The target is the Tn2501 transposon resolvase TnpR: MSRAFLYARVSTVEQTAENQIAEAKAAGFAIRPNRIITETISGSVAARQRPEFRRLLDRLEDGDVLVVTKLDRLGRSALDVRATVDALASLGVRLHCLALGGVDLTSWTPALTL

The starting antibody Fv is: VH: EVQLVESGGGLVQPGGSLRLSCAASGFTFSDHAMNWVRQAPGKGLEWVGEILSKDPGGTTHYAESVKGRFTISRDDSKNSLYLQMNSLKTEDTAVYYCARVVLELLDGDPQADYFDPWGQGTTVTVSS VL: DIVMTQTPLSLSVTPGQPASISCKSSQSLLFSKDRYLLNWVLQKPGQSPQRLIYEASNRASGVPDRFSGSGSGTDFTLKISRVEAEDVGVYYCMQNLMGPTFGQGTKLEIK

In silico complex, binder last:
């Protein structure tokens, strides 16, 4: 049985992760509350420098599933996202991006497949 | 002034090998991802591969057409990017460009990235 | 691979007239809200490629304001409001979502 996590990033304290949680639920991911990781931080901060994302990476194990709503949750740029996807794949974590149809991004190719 | 200068192109037989170099100056090379892009005679641009900067892990990615035959490497102490090309085919005949990735800060969230500058190119001809 | 399809492939324009180039991607290029990883690149005759537009609509530094980009999702357009002789060359759209790919190119010529 795989564990499913949601990482939800917002840019201001006035924003909440409720929309991202609702999107994951609507896509059929049943994520336990203690596996919903929220972070208020600028998207211009590299993924590996985001405190809550770093702690999430330390919690993830082989066979876990990570869900994000859009690619910018995984990095500050396309290059940072590619590095983040590589790191998740090396941990054996399956990654789903809902804006791209929920396909597993950890099966890296030169281009994303829906 | 930011400059990229490719070298090492030439004439090689099918099945041969060639190593291209890209010398960088005018910027902090180690902070930037780098790309190789090629252009066959009379054709459009085709991405060959990338190498990330050390800080996101320094990994490489390749176009399917060159995967397993080409290897991208970098030497940050020499401000140099390399493309090792093995098992060359006639369809590898092209001008080869190196290109730097620039990260632009946009107000608010994630930085944009694009290629700037491109080098002047070096020509590889694979022919019997 | 994300396939990028440009139309037209060739365009002849009288100086001073507008030009428009379409680029369609085989899948959405959405990175974040209102941000699409679609670039435009110009290759002038005998030169290496040069930057033009990034993220669909932002002019790179030094690009004249007669160039504009628009679009979202899978459909993107480059417009030149008043074509000048120096604009001659081949225009490529390029996605940089994962593993860059280019359109076929549109050759712009002056009548």

The site centres on the target helix around L79, R82 and D86, with L71, D72, W108 and the loop residues G43, R76 and S77 nearby. Antibody residues are marked heavy or light and numbered sequentially along each chain; unmarked residues are the target's. All structures and binding outcomes here are predicted rather than measured.

## Step 1: CDR-H3

Q: What does heavy L103E/Q111Y do?

A: Predicted binding is greatly improved, making this the running best. Heavy L103 only grazes S77 and L79, whereas glutamate forms a salt bridge with R76 and a hydrogen bond to S77. Heavy Y111 keeps the backbone bond to R76 and rests against it and S44. Both plausibly suit an arginine-bearing loop, but their contributions cannot be separated.

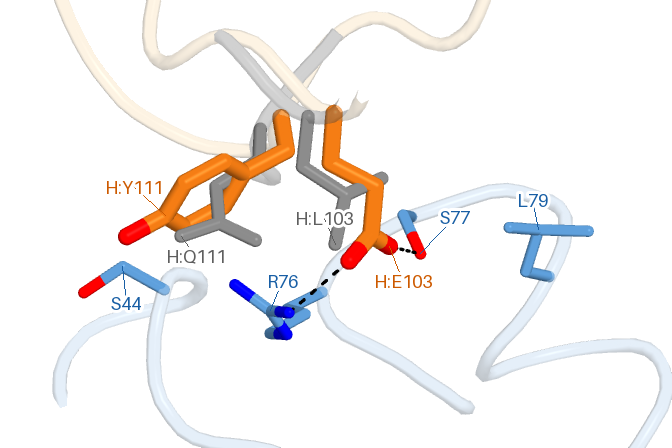
Heavy L103E/Q111Y beside S44, R76, S77 and L79, with old side chains gray, new ones orange and target residues blue. Dashes in these pictures mark polar contacts in a single prediction; the text goes by what most predictions agree on, which may be fewer bonds.

## Step 2: CDR-H3

Q: How does heavy P110G fare?

A: It is predicted to bind better and is kept. Proline leans on R76, while glycine only skims it, and light L37 gains contact with A78. A more flexible loop may let the antibody settle differently.

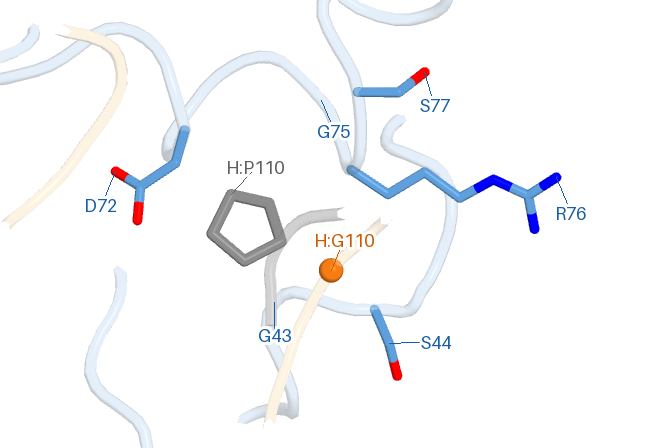
Heavy P110G near G43, S44 and R76.

## Step 3: CDR-H2

Q: What follows from heavy P56Y?

A: The modelled interaction gets stronger, and the mutation stays. Proline offers a backbone bond to R48 and contact with A83. Tyrosine lies against L79, D80 and A83 and hydrogen-bonds to R76, suggesting that a large ring with a polar tip suits this mixed surface.

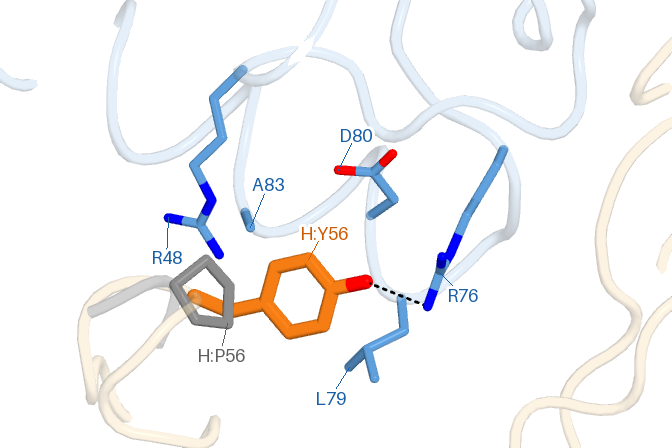
Heavy P56Y with R48, R76, L79, D80 and A83.

## Step 4: CDR-H2 and CDR-L1

Q: What about heavy E50D/light L30V?

A: The pair is superior by the score and becomes the running best. The shorter acid loses the salt bridge to R82, which heavy H61 now hydrogen-bonds. Light V30 touches A99, where leucine touches K70. Heavy H61 may compensate, but the contacts do not clearly explain the gain.

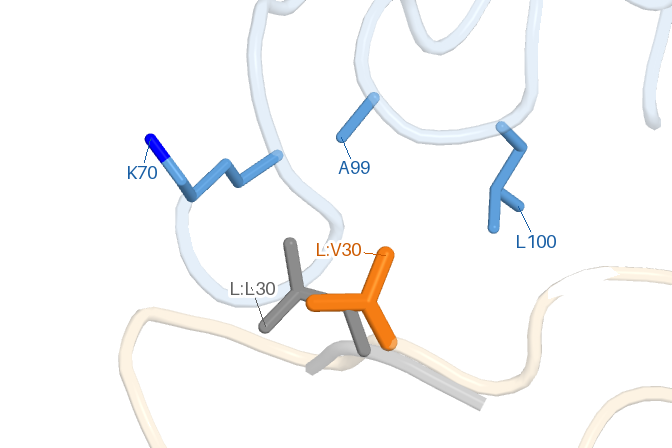
Light L30V with K70, A99 and L100.

## Step 5: CDR-H2

Q: How does heavy D55Y/Y56R compare?

A: Predicted binding is essentially unchanged, so the running best stands. Heavy Y55 loses the backbone bond to R48. Heavy R56 forms a salt bridge with D80 but sits near the positive R48 and R76, so attraction and repulsion may cancel.

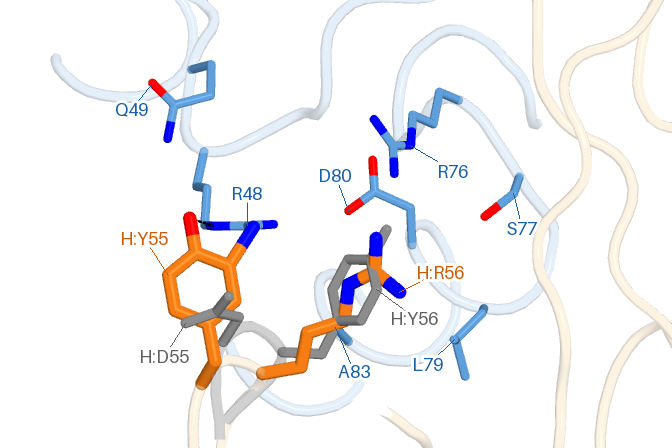
Heavy D55Y/Y56R near R48, R76 and D80.

## Step 6: CDR-H3

Q: What happens with heavy D109Q/G110Y?

A: The pair is predicted to bind about equally well and is set aside. Glutamine gives up aspartate's hydrogen bonds to S11, S42 and G43, while tyrosine merely brushes S44. Those bonds may contribute little.

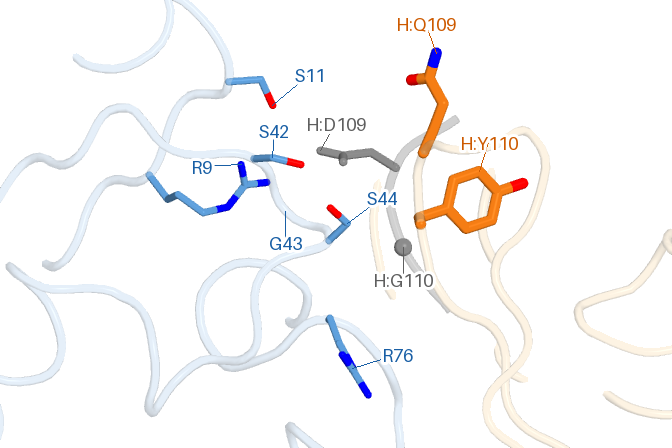
Heavy D109Q/G110Y beside S11, S42, G43 and S44.

## Step 7: CDR-L1 and CDR-L3

Q: What does light F31T/M98Q do?

A: It is predicted to bind far more weakly and is dropped. Threonine keeps the backbone bonds to L71 and D72 but loses phenylalanine's packing against D72, R76, S77 and V81. Glutamine bonds to the W108 backbone but leaves R82, V85 and T109. Lost hydrophobic coverage at either position could be responsible.

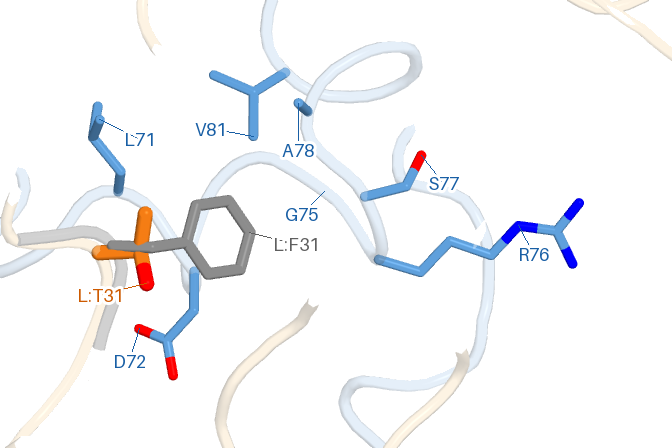
Light F31T among L71, D72, R76, S77 and V81.

## Step 8: CDR-H1 and CDR-H3

Q: And heavy A33M/D109E?

A: The modelled interaction holds about level, and neither is kept. Methionine touches L79 as alanine does, reaching no new partner. Glutamate retains the hydrogen bonds to S11 and G43, though not to S42.

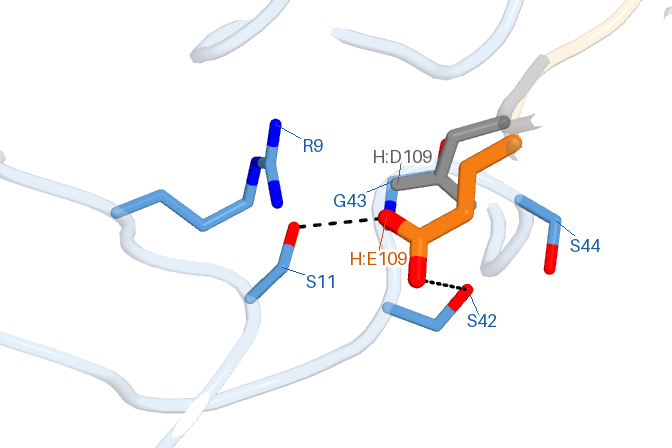
Heavy D109E with S11, S42 and G43.

## Step 9: CDR-H3 and CDR-L1

Q: How does heavy D113V/light F31R fare?

A: Predicted binding is reduced, so the pair is discarded. Valine still meets A78 but loses the bond to the L79 backbone. Arginine keeps its backbone bonds yet packs only against L71, like threonine in step 7. This suggests the aromatic ring matters, though neither step isolates it.

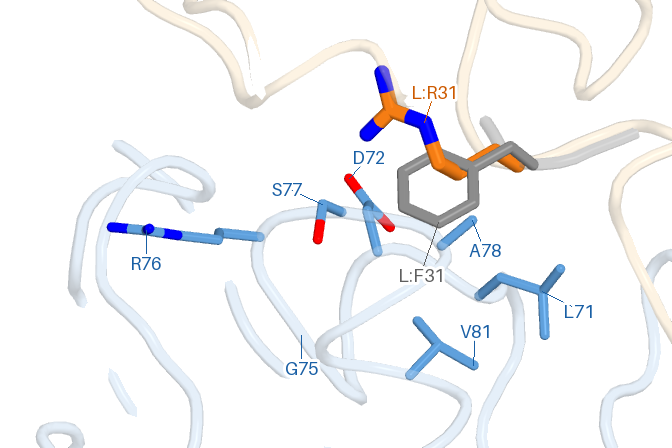
Light F31R among L71, D72, R76 and V81.

## Step 10: CDR-H2

Q: What comes of heavy D55W?

A: Predicted binding hardly moves, and aspartate stays. Tryptophan preserves the backbone bond to R48 and spreads over A46, R48 and Q49. Heavy Y56 loses contact with R48, perhaps offsetting the added surface.

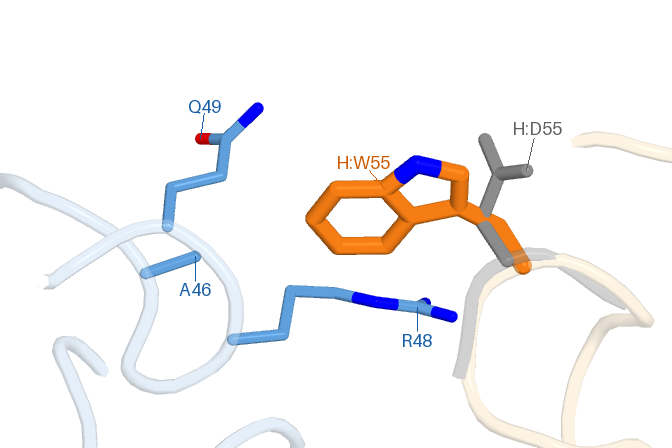
Heavy D55W beside A46, R48 and Q49.

## Step 11: CDR-L3

Q: How does light L97I compare?

A: It is about equal by the score and is not adopted. Isoleucine keeps L71 and L100 but loses W108, so the remaining hydrophobic contact seems sufficient.

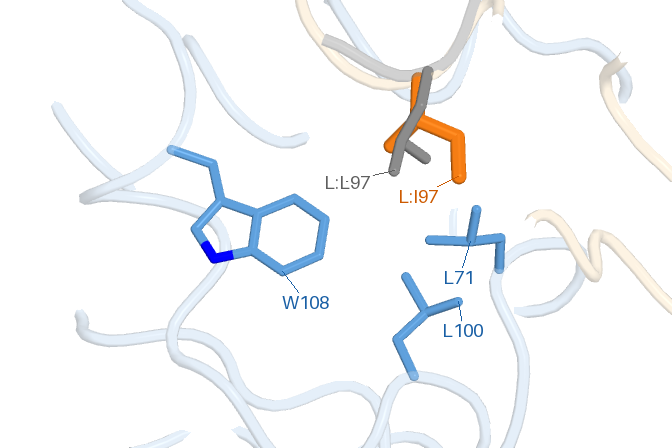
Light L97I with L71, L100 and W108.

## Step 12: CDR-H2

Q: What does heavy T59I do?

A: The modelled interaction is much the same, and threonine remains. Isoleucine touches D86 but lacks the hydroxyl that bonds to it. New hydrogen bonds from heavy Y56 to R48 and D80 may compensate.

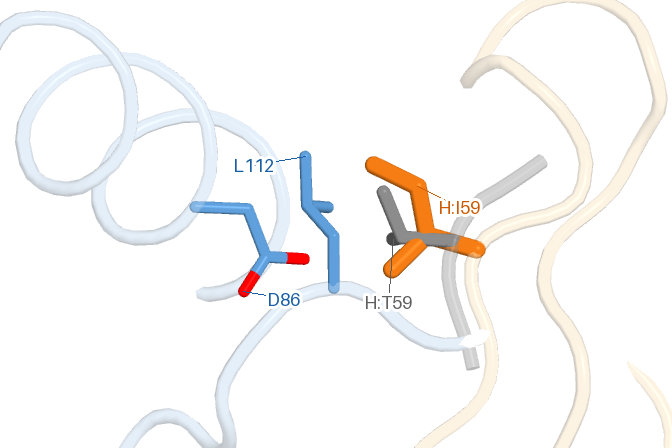
Heavy T59I near D86 and L112.

## Step 13: CDR-H2 and CDR-L1

Q: What about heavy Y56H/light S32G?

A: Predicted binding is roughly unchanged, leaving the running best in place. Histidine still covers L79 and A83 and bonds to R48 instead of R76, apparently an adequate substitute. Glycine loses most of serine's contact with D72.

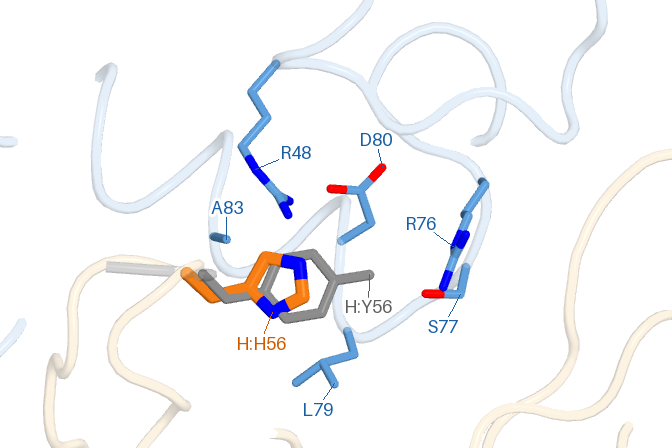
Heavy Y56H with R48, R76, L79 and A83.

## Step 14: CDR-L1

Q: What follows from light S28R/L37G?

A: This variant is predicted to bind worse and is dropped. Arginine bonds to the backbone of A99, which serine only grazes, but glycine abandons A78. Light Q27 and light V30 also lose contacts. Removing leucine may deprive the loop of support, though either mutation could contribute.

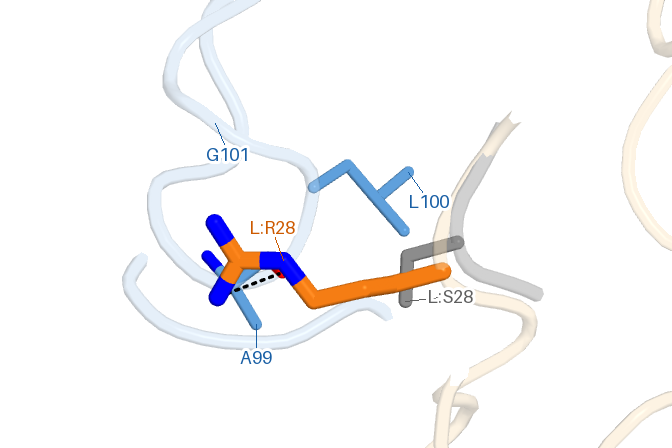
Light S28R beside A99, L100 and G101.

## Step 15: CDR-L3

Q: How does light M98L fare?

A: It is predicted to bind about as tightly, and methionine stays. Leucine keeps R82 and V85 while exchanging W108 and T109 for L105. Another hydrophobic side chain seems to serve here.

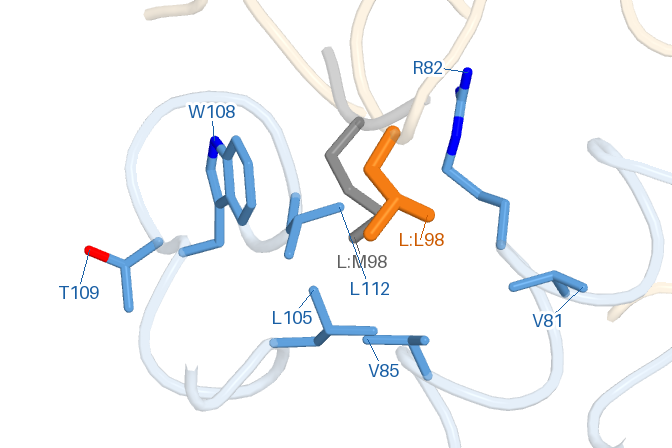
Light M98L among R82, V85, L105 and W108.

## Step 16: CDR-H1 and CDR-H3

Q: What happens with heavy A33G/G110Y?

A: By the score it is roughly level, and it is not carried forward. Heavy G33 loses L79, and heavy Y110 again just brushes S44. Alanine's small contact appears dispensable.

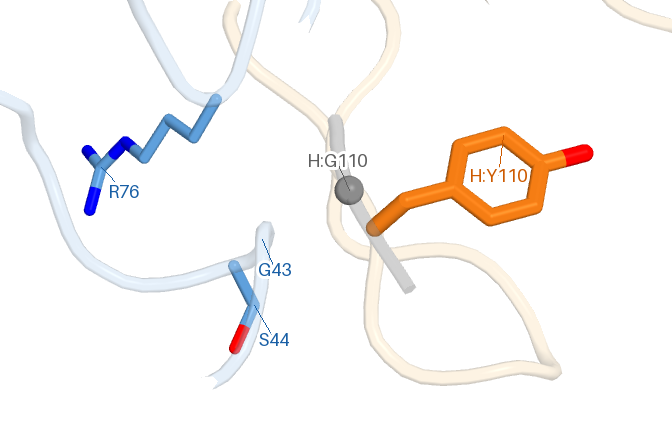
Heavy G110Y near G43, S44 and R76.

## Step 17: CDR-L1

Q: What does light L37F do?

A: The modelled interaction gets weaker, so leucine stays. Phenylalanine reaches L71 and S77 as well as A78, but light F31 loses S77 and V81, and light L97 loses L100. The larger ring probably crowds its neighbours.

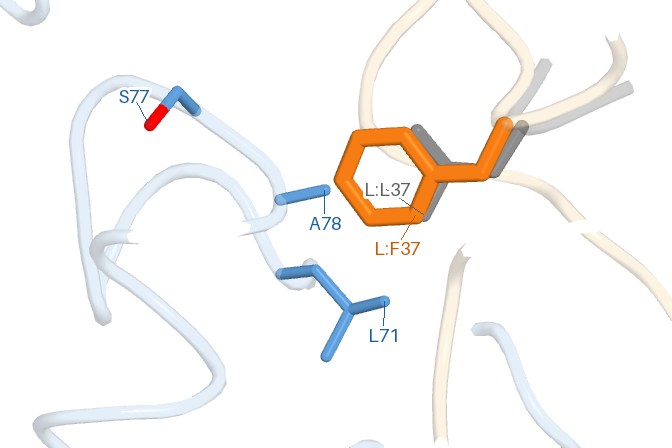
Light L37F with L71, S77 and A78.

## What the target wants

The best design overall comes from step 4. It carries heavy E50D/P56Y/L103E/P110G/Q111Y and light L30V, and is predicted to bind far better than the start, with a confidently modelled interface.

Its sequence is: VH: EVQLVESGGGLVQPGGSLRLSCAASGFTFSDHAMNWVRQAPGKGLEWVGDILSKDYGGTTHYAESVKGRFTISRDDSKNSLYLQMNSLKTEDTAVYYCARVVEELLDGDGYADYFDPWGQGTTVTVSS VL: DIVMTQTPLSLSVTPGQPASISCKSSQSLVFSKDRYLLNWVLQKPGQSPQRLIYEASNRASGVPDRFSGSGSGTDFTLKISRVEAEDVGVYYCMQNLMGPTFGQGTKLEIK

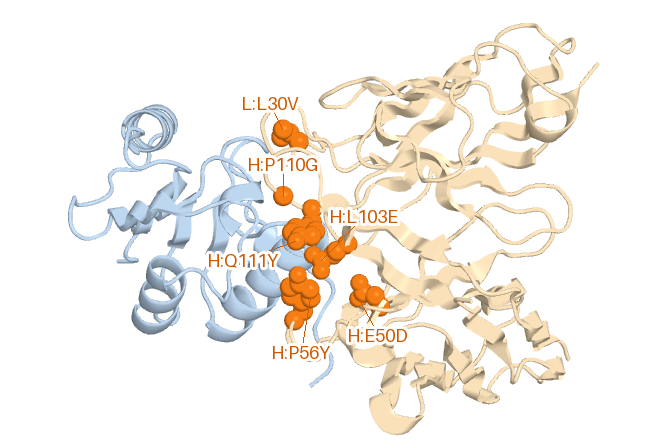
The final complex, with the target pale blue, the binder pale orange and mutated side chains as orange spheres.

Around R76 and S77, the predictions favor an acid at heavy 103 together with tyrosine at heavy 111, and glycine over proline at heavy 110. Against L79 and A83 they favor tyrosine over proline at heavy 56, with histidine or arginine tolerated in the pairs tried. Heavy H61 engages R82 and D86, and a salt bridge from heavy 50 appears unnecessary.

On the light chain, they favor well-fitted hydrophobic side chains: phenylalanine at light 31 between L71 and V81, leucine at light 37 against A78, and nonpolar residues at light 97 and 98. They argue against extra bulk at light 37 and, less certainly because the mutations come paired, against glycine there, polar replacements at light 31 or 98, and valine at heavy 113. The substitutions tried at heavy 33, 55, 59 and 109 make little predicted difference, even when contacts come or go.